Nanobody swaps against a DUF3892 domain-containing protein

A lysine on one of the target's helices stood out at this site, with framework and loop residues of the starting nanobody gathered around it. The target was a DUF3892 domain-containing protein from Bacillales. All structures and binding outcomes here were computed predictions, and none was measured in an assay.

Target sequence: MSNKWADYLISAVRYHNNEDYIEELAVHVDNGESVGASSSWSRQKVVSSINKGSTFFTIYKQNTQWTKGAKVEVRIIDSENYLRTDSNRIKKDNLGQLPKY

Starting nanobody: QVQLQESGGGLVQAGGSLRLSCAASGRTFDIIIMGWFRQAPGKEREFVAAINWRDGRTNYADSVKGRFTISRDNAKNTVYLQMNSLKPEDTAVYYCAAEDPYSDDPDGLYWGQGTQVTVSS

Co-folded model of the target and the binder:
Amino acid sequence: MSNKWADYLISAVRYHNNEDYIEELAVHVDNGESVGASSSWSRQKVVSSINKGSTFFTIYKQNTQWTKGAKVEVRIIDSENYLRTDSNRIKKDNLGQLPKY
Amino acid sequence: QVQLQESGGGLVQAGGSLRLSCAASGRTFDIIIMGWFRQAPGKEREFVAAINWRDGRTNYADSVKGRFTISRDNAKNTVYLQMNSLKPEDTAVYYCAAEDPYSDDPDGLYWGQGTQVTVSS
Repeated sequence: MSNKWADYLISAVRYHNNEDYIEELAVHVDNGESVGASSSWSRQKVVSSINKGSTFFTIYKQNTQWTKGAKVEVRIIDSENYLRTDSNRIKKDNLGQLPKY
Repeated sequence: QVQLQESGGGLVQAGGSLRLSCAASGRTFDIIIMGWFRQAPGKEREFVAAINWRDGRTNYADSVKGRFTISRDNAKNTVYLQMNSLKPEDTAVYYCAAEDPYSDDPDGLYWGQGTQVTVSS
């Protein structure tokens, strides 16, 4: 069954020291019927991909299945890009409570 | 590695048209998005247009929307940029770029060498 949520899915994050910015993300291609293996994307690669029109959702593993999270967007605050799943204008990346790696 | 070869740049009068091509070779199976950026002298490289290689969905910068059309030929691993109604401010080096979800490049993009487009008034 085809159930594509986005172009890409994010399952985990690695933060910088201050946890204001994400350094890397575990990104999967959404194949519709399955979630493929992850690869590590830089923060800049994700921002660039979103700006080129790709869609990203967070995903969470519950039991043996993936659950759709929230859409990831780029927020511009004081000429800086931030990755967020909400509309808050906080100068901090925040993709919810994804596992850290 | 993925290699990108641009062609089709040149000199054209304002109001004219050009068609750029970008042929991809190497490990192209993993490419999801290809597109074009441009850089005018003294300015930062800026996004122009992109196409999703799997479903054909497109995205354009506001400055070119309605004038430029990106398309693909999957059999030739080639992306085209049809540029119509060209203006002097479109003058730039145009770079083909490819996004590979499994690339180990820190920026995640492969770049071509660029092709000069010059629009005279």

Numbering runs sequentially along each chain, without an antibody scheme. That lysine was the target's Lys52, flanked by the nanobody's framework Phe37 and Phe47. The nanobody's CDR2 met the target loops around Asp7 and Gly53, while CDR3 reached the helix and the strands bearing Tyr8, Val29 and Trp41. Every swap was made in the nanobody, on the best design so far, called the baseline.

Variant 1. Proline 106 in CDR3, which only grazed target Ser42, was changed to threonine. The swap was predicted to impair binding. The model found no reliable pose, and the baseline stayed. So faint a contact hardly explained the result, though proline's rigid ring may have helped shape the loop.

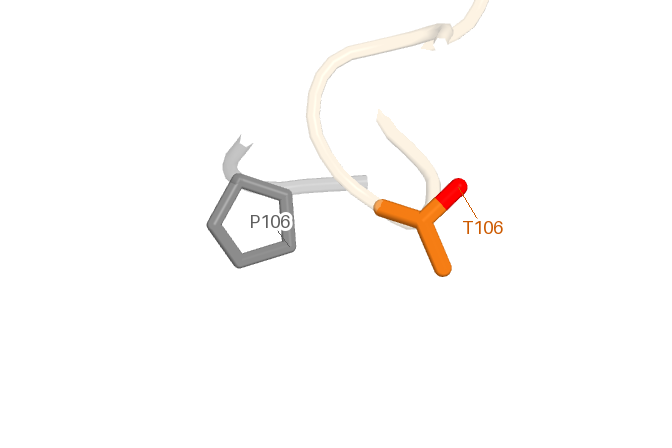
Proline 106 to threonine, with no target residue near enough to draw; close-ups show old side chains in gray, new ones in orange and target residues in blue. Dashes in these pictures mark polar contacts in a single prediction; the description keeps to bonds found in a majority of the models.

Variant 2. Two CDR3 swaps came together, glutamate 99 to tryptophan and tyrosine 102 to leucine. Glu99 had hydrogen-bonded to target Tyr8 and Ser49, rested against Trp41 and formed a salt bridge with Lys52; Tyr102 had brushed target Val29, Ala37, Ser39 and Lys45. The predicted binding verdict was unfavorable. No convincing pose emerged, and both were dropped. Losing the carboxylate was a plausible cause, although neither swap was isolated.

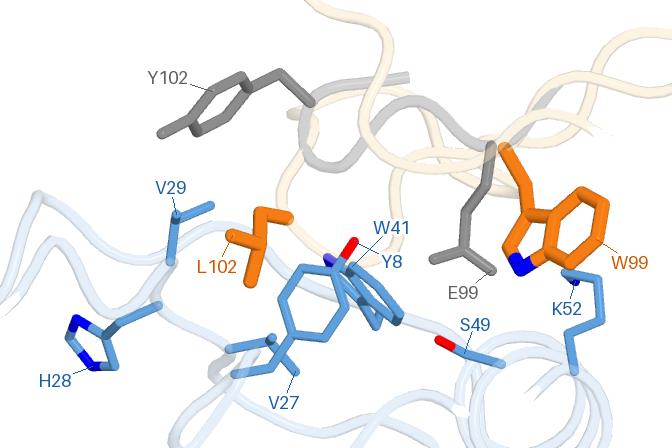
Glutamate 99 to tryptophan and tyrosine 102 to leucine, with target Tyr8, Val29, Trp41, Ser49 and Lys52.

Variant 3. This combined asparagine 59 to glutamine in CDR2 with aspartate 104 to serine and aspartate 105 to glutamate in CDR3. Asn59 had hydrogen-bonded to the target backbone at Asn51 and Lys52 and leaned on Lys52 and Gly53; neither aspartate had a steady contact. Predicted binding was better than the baseline's, and all three were kept. Gln59 retained the packing without the hydrogen bonds, while Ser104 and Glu105 lightly touched target Ser40 and Lys45, respectively. The nanobody's Pro101 lost contacts, so the interface did not readily explain the gain.

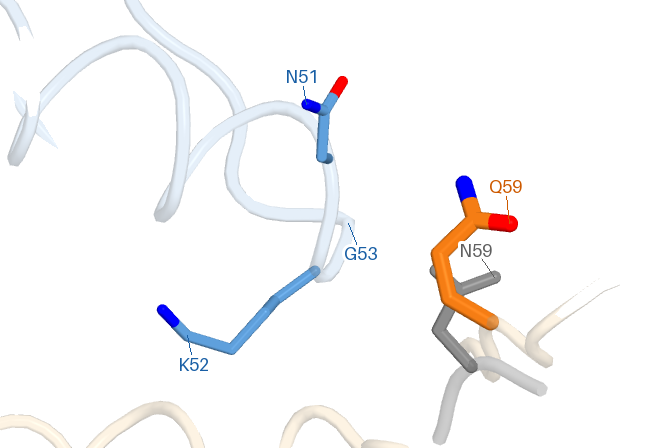
Asparagine 59 to glutamine, with target Asn51, Lys52 and Gly53.

Variant 4. Isoleucine 33 in CDR1, which lay against target Lys52 and Ser54, became glutamate. The prediction was a much worse binder. It had no dependable pose and was discarded. An acid beside a lysine can look attractive, but this position probably needed a nonpolar surface against the lysine's carbon chain.

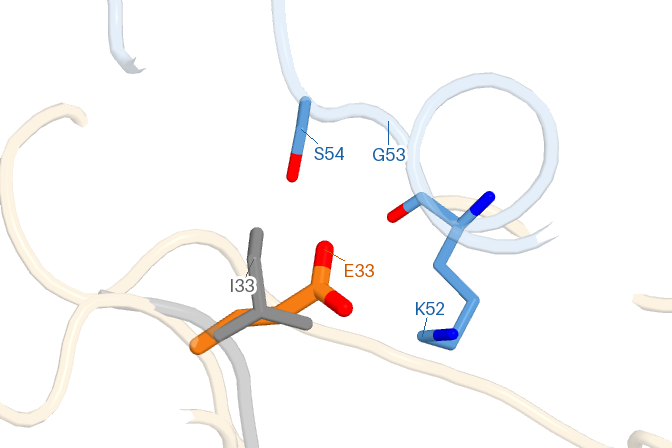
Isoleucine 33 to glutamate, with target Lys52, Gly53 and Ser54.

Variant 5. Glutamate 99, still bonded to target Tyr8, Ser49 and Lys52, was changed to arginine. This was expected to weaken binding severely. The model could not settle on a pose, and Glu99 stayed. Arginine presumably replaced the attraction to the lysine with repulsion, and it could not accept hydrogen bonds as the carboxylate had.

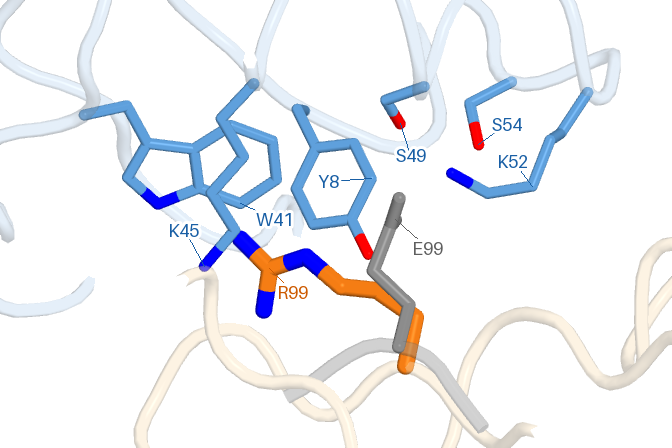
Glutamate 99 to arginine, with target Tyr8, Trp41, Ser49 and Lys52.

Variant 6. The swaps were alanine 50 to proline, arginine 54 to glutamate and aspartate 100 to serine. Ala50 had sat against target Lys52. Arg54 had touched target Lys4, despite their like charges, and hydrogen-bonded to the Asp30 backbone, while Asp100's backbone bonded to target Lys45. The computed verdict was strongly unfavorable. With no credible pose, the set was rejected. Proline may have distorted the start of CDR2, or glutamate may have been repelled by target Asp7 and Asp30.

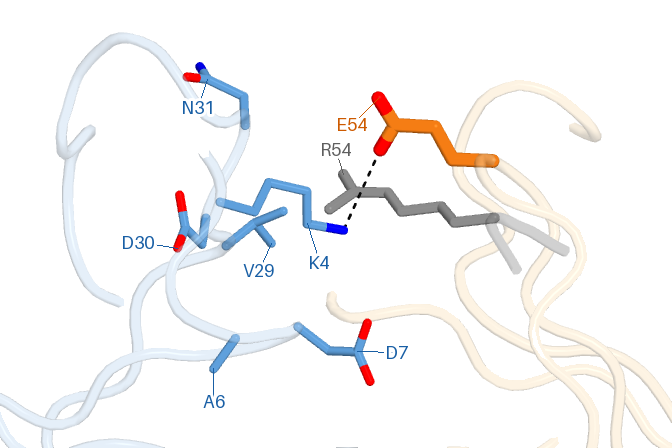
Arginine 54 to glutamate, with target Lys4, Asp7, Asp30 and Asn31.

Variant 7. Arginine 57 to asparagine in CDR2 was paired with leucine 109 to threonine in CDR3. Arg57 had formed a salt bridge with target Asp7 and a hydrogen bond to the Gly53 backbone; Leu109 had skimmed target Lys52. Predicted binding fell far below the baseline's. No reliable pose remained, and neither was kept. Asparagine could not make that salt bridge, but the pairing left the cause open.

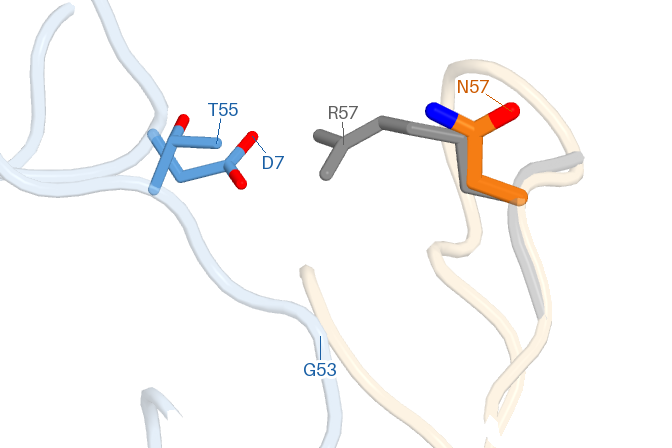
Arginine 57 to asparagine, with target Asp7, Gly53 and Thr55.

Variant 8. Tyrosine 102, which in this baseline rested on target Val29, became glycine. The model predicted a much poorer binder. It could not be placed with confidence, so the tyrosine stayed. Glycine removed the whole side chain and probably loosened CDR3 as well.

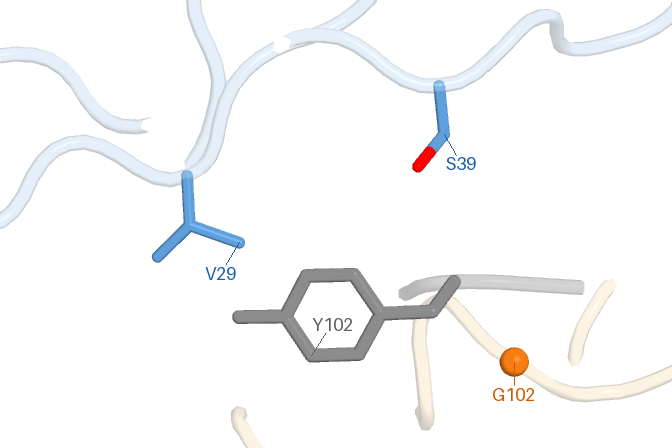
Tyrosine 102 to glycine, with target Val29 and Ser39.

Variant 9. CDR3 received glutamate 99 to serine, tyrosine 102 to alanine and serine 103 to aspartate. Glu99 had engaged target Tyr8, Ser49 and Lys52, Tyr102 had covered target Val29, and Ser103's backbone had bonded to target Lys45. Together the swaps were predicted to impair binding badly. The pose became uncertain, and none was retained. Shortening two contacting side chains probably cost more than an acid near Lys45 could repay.

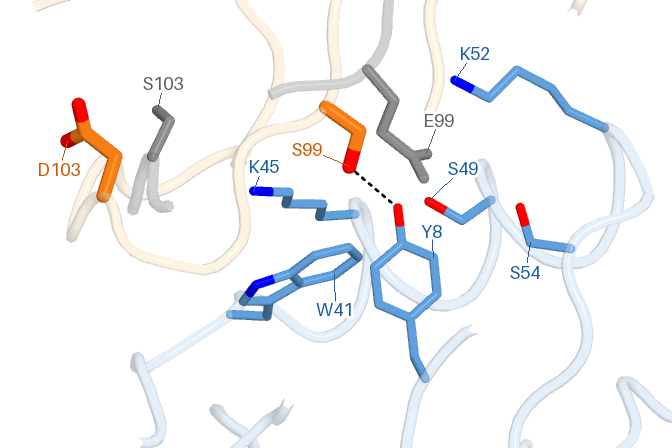
Glutamate 99 to serine and serine 103 to aspartate, with target Tyr8, Lys45, Ser49 and Lys52.

Variant 10. Arginine 54 to lysine came with tyrosine 102 to isoleucine. The arginine had contacted target Lys4 and the Asp30 backbone, and the tyrosine target Val29. For this pair, the predicted verdict was heavily unfavorable. No firm pose was found, and the baseline held. Positive charge and hydrophobicity were preserved, which suggested that shape or hydrogen-bond geometry mattered at one or both positions.

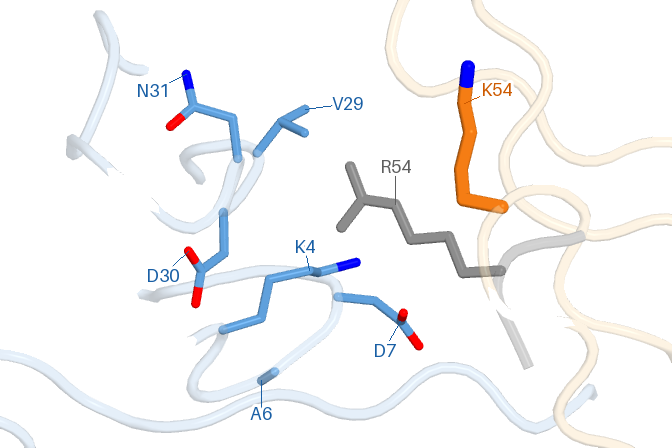
Arginine 54 to lysine, with target Lys4, Asp7, Asp30 and Asn31.

Variant 11. Proline 101 in CDR3 was changed to aspartate. Its ring had pressed on target Val29, and its backbone had hydrogen-bonded to target Trp41. Modelled binding was much worse than the baseline's. The variant lacked a trustworthy pose and was dropped. Aspartate likely put charge against a nonpolar patch while freeing a backbone that proline had held in place.

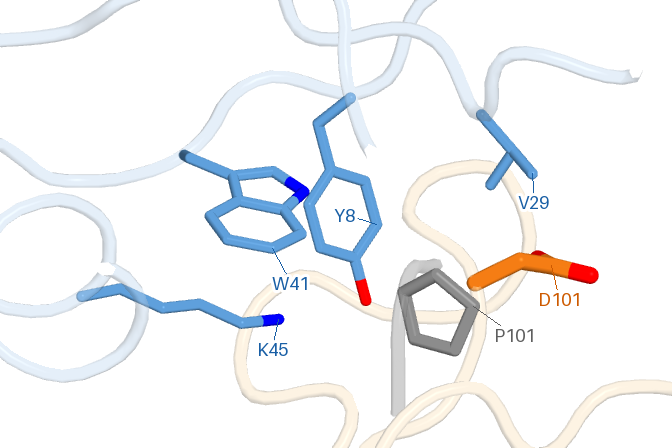
Proline 101 to aspartate, with target Tyr8, Val29, Trp41 and Lys45.

Variant 12. This joined arginine 57 to asparagine, tyrosine 102 to phenylalanine and serine 104 to leucine. Arg57 had bonded to target Asp7 and Gly53, Tyr102 had leaned on target Val29, and Ser104 had grazed target Ser40. The prediction was a far weaker binder. No clear pose appeared, and all were discarded. Asn57 had now featured in two poor variants, but never alone, so the lost tyrosine hydroxyl or the bulkier leucine could also have been responsible.

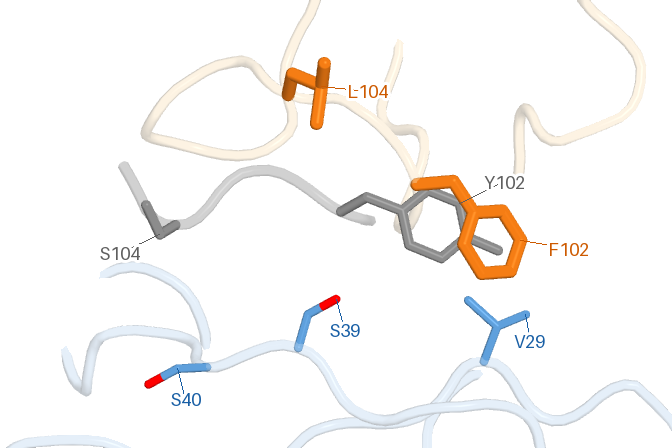
Tyrosine 102 to phenylalanine and serine 104 to leucine, with target Val29, Ser39 and Ser40.

Variant 13. Glutamate 99, the partner of target Tyr8, Ser49 and Lys52, became tyrosine. This cut predicted binding sharply. The model offered no secure pose, and glutamate was retained. A hydroxyl on a bulky neutral ring apparently could not stand in for a compact carboxylate.

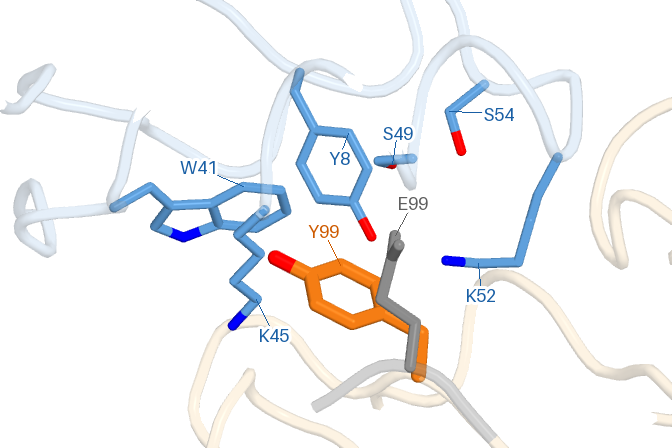
Glutamate 99 to tyrosine, with target Tyr8, Trp41, Ser49 and Lys52.

Variant 14. Leucine 109, in only marginal contact with target Lys52, was changed to aspartate. The predicted verdict was favorable, and this became the baseline. Asp109 formed a salt bridge with target Lys45, probably the source of the gain and something the earlier threonine could not offer. In the nanobody, Pro101 regained a backbone hydrogen bond to target Ser39 and Pro106 settled against target Glu24 and Trp41, although Ser103 lost its bond to Lys45.

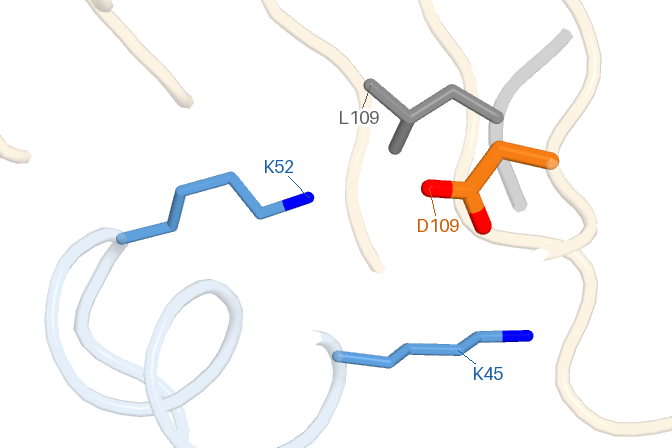
Leucine 109 to aspartate, with target Lys45 and Lys52.

Variant 15. The swaps were arginine 57 to glycine, glutamate 99 to aspartate and glycine 108 to valine. Arg57 had held target Asp7 and Gly53, Glu99 had linked target Tyr8, Ser49 and Lys52, and Gly108's backbone had bonded to target Lys45. Computed binding was far below the baseline's. With no convincing pose, all were rejected. Aspartate may have been too short for those partners, but adding one glycine and removing another could also have reshaped the loops.

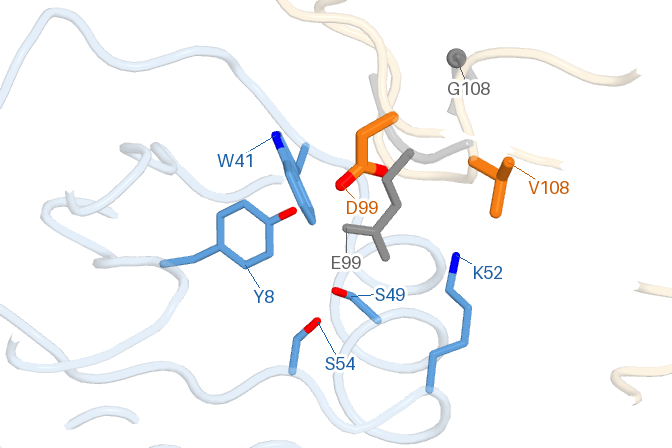
Glutamate 99 to aspartate and glycine 108 to valine, with target Tyr8, Trp41, Ser49 and Lys52.

Variant 16. Glutamine 59, lying against target Lys52 and Gly53, became leucine. The prediction was a worse binder, so glutamine stayed. Leu59 still touched Lys52 but not Gly53, and the nanobody's Gly108 and Asp109 both lost their bonds to target Lys45. The branched side chain may have shifted how the nanobody sat on the helix.

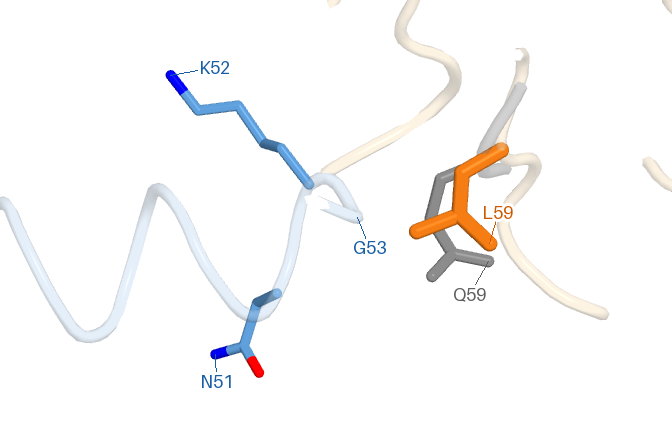
Glutamine 59 to leucine, with target Asn51, Lys52 and Gly53.

Variant 17. Arginine 57 to valine was combined with proline 106 to glutamine. Arg57 had bonded to target Asp7 and Gly53; Pro106 had rested on target Glu24, Trp41 and Ser42, with a backbone hydrogen bond to Ser42. The pair was predicted to improve binding and was kept. Val57 made no lasting contact, and Gln106 only brushed target Lys45, Ser48 and Lys52. The nanobody's Ile32, Ile33 and Asn52 gained contacts with target Asp7, Ser54 and Gly53, respectively, while Phe37 left target Lys52. The interface may have resettled, but neither swap could be credited alone. Evidently Arg57 and Pro106 were both replaceable in this setting.

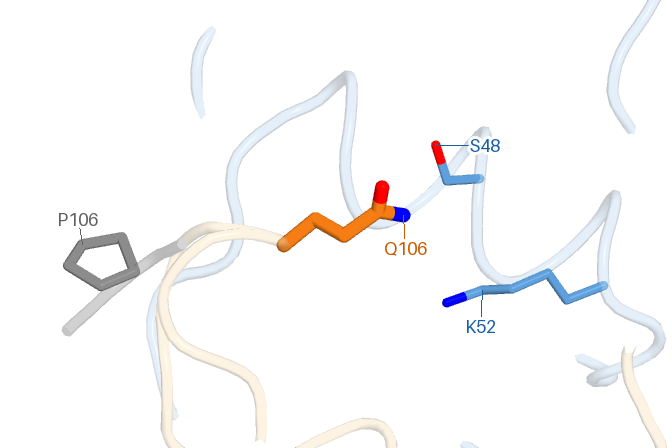
Proline 106 to glutamine, with target Ser48 and Lys52.

Variant 17 was the best design overall, with a confidently modelled interface and predicted binding far better than at the start. It carried Val57, Gln59, Ser104, Glu105, Gln106 and Asp109.

Final nanobody: QVQLQESGGGLVQAGGSLRLSCAASGRTFDIIIMGWFRQAPGKEREFVAAINWRDGVTQYADSVKGRFTISRDNAKNTVYLQMNSLKPEDTAVYYCAAEDPYSSEQDGDYWGQGTQVTVSS

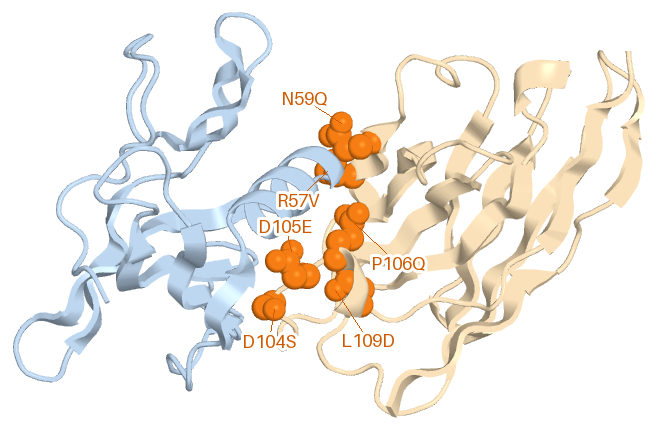
The final complex, with the target in pale blue, the nanobody in pale orange and side chains that differ from the start as orange spheres.

For this target, the predictions favored acids facing both helix lysines: nanobody Glu99 for target Lys52, also reaching Tyr8 and Ser49, and nanobody Asp109 for target Lys45. They favored uncharged packing around Lys52 from the nanobody's Ile33, Phe47, Ala50 and Gln59, and a rigid Pro101 with Tyr102 beside it at the target's Tyr8, Val29 and Trp41 patch. In the final model, nanobody Arg54 and Asn52 engaged target Asp7, and Ser104 and Glu105 bonded to target Ser42, though those roles were never tested singly. The predictions argued against acids at nanobody positions 33 and 101, a basic or aromatic residue at 99, glycine at 102 and leucine at 59.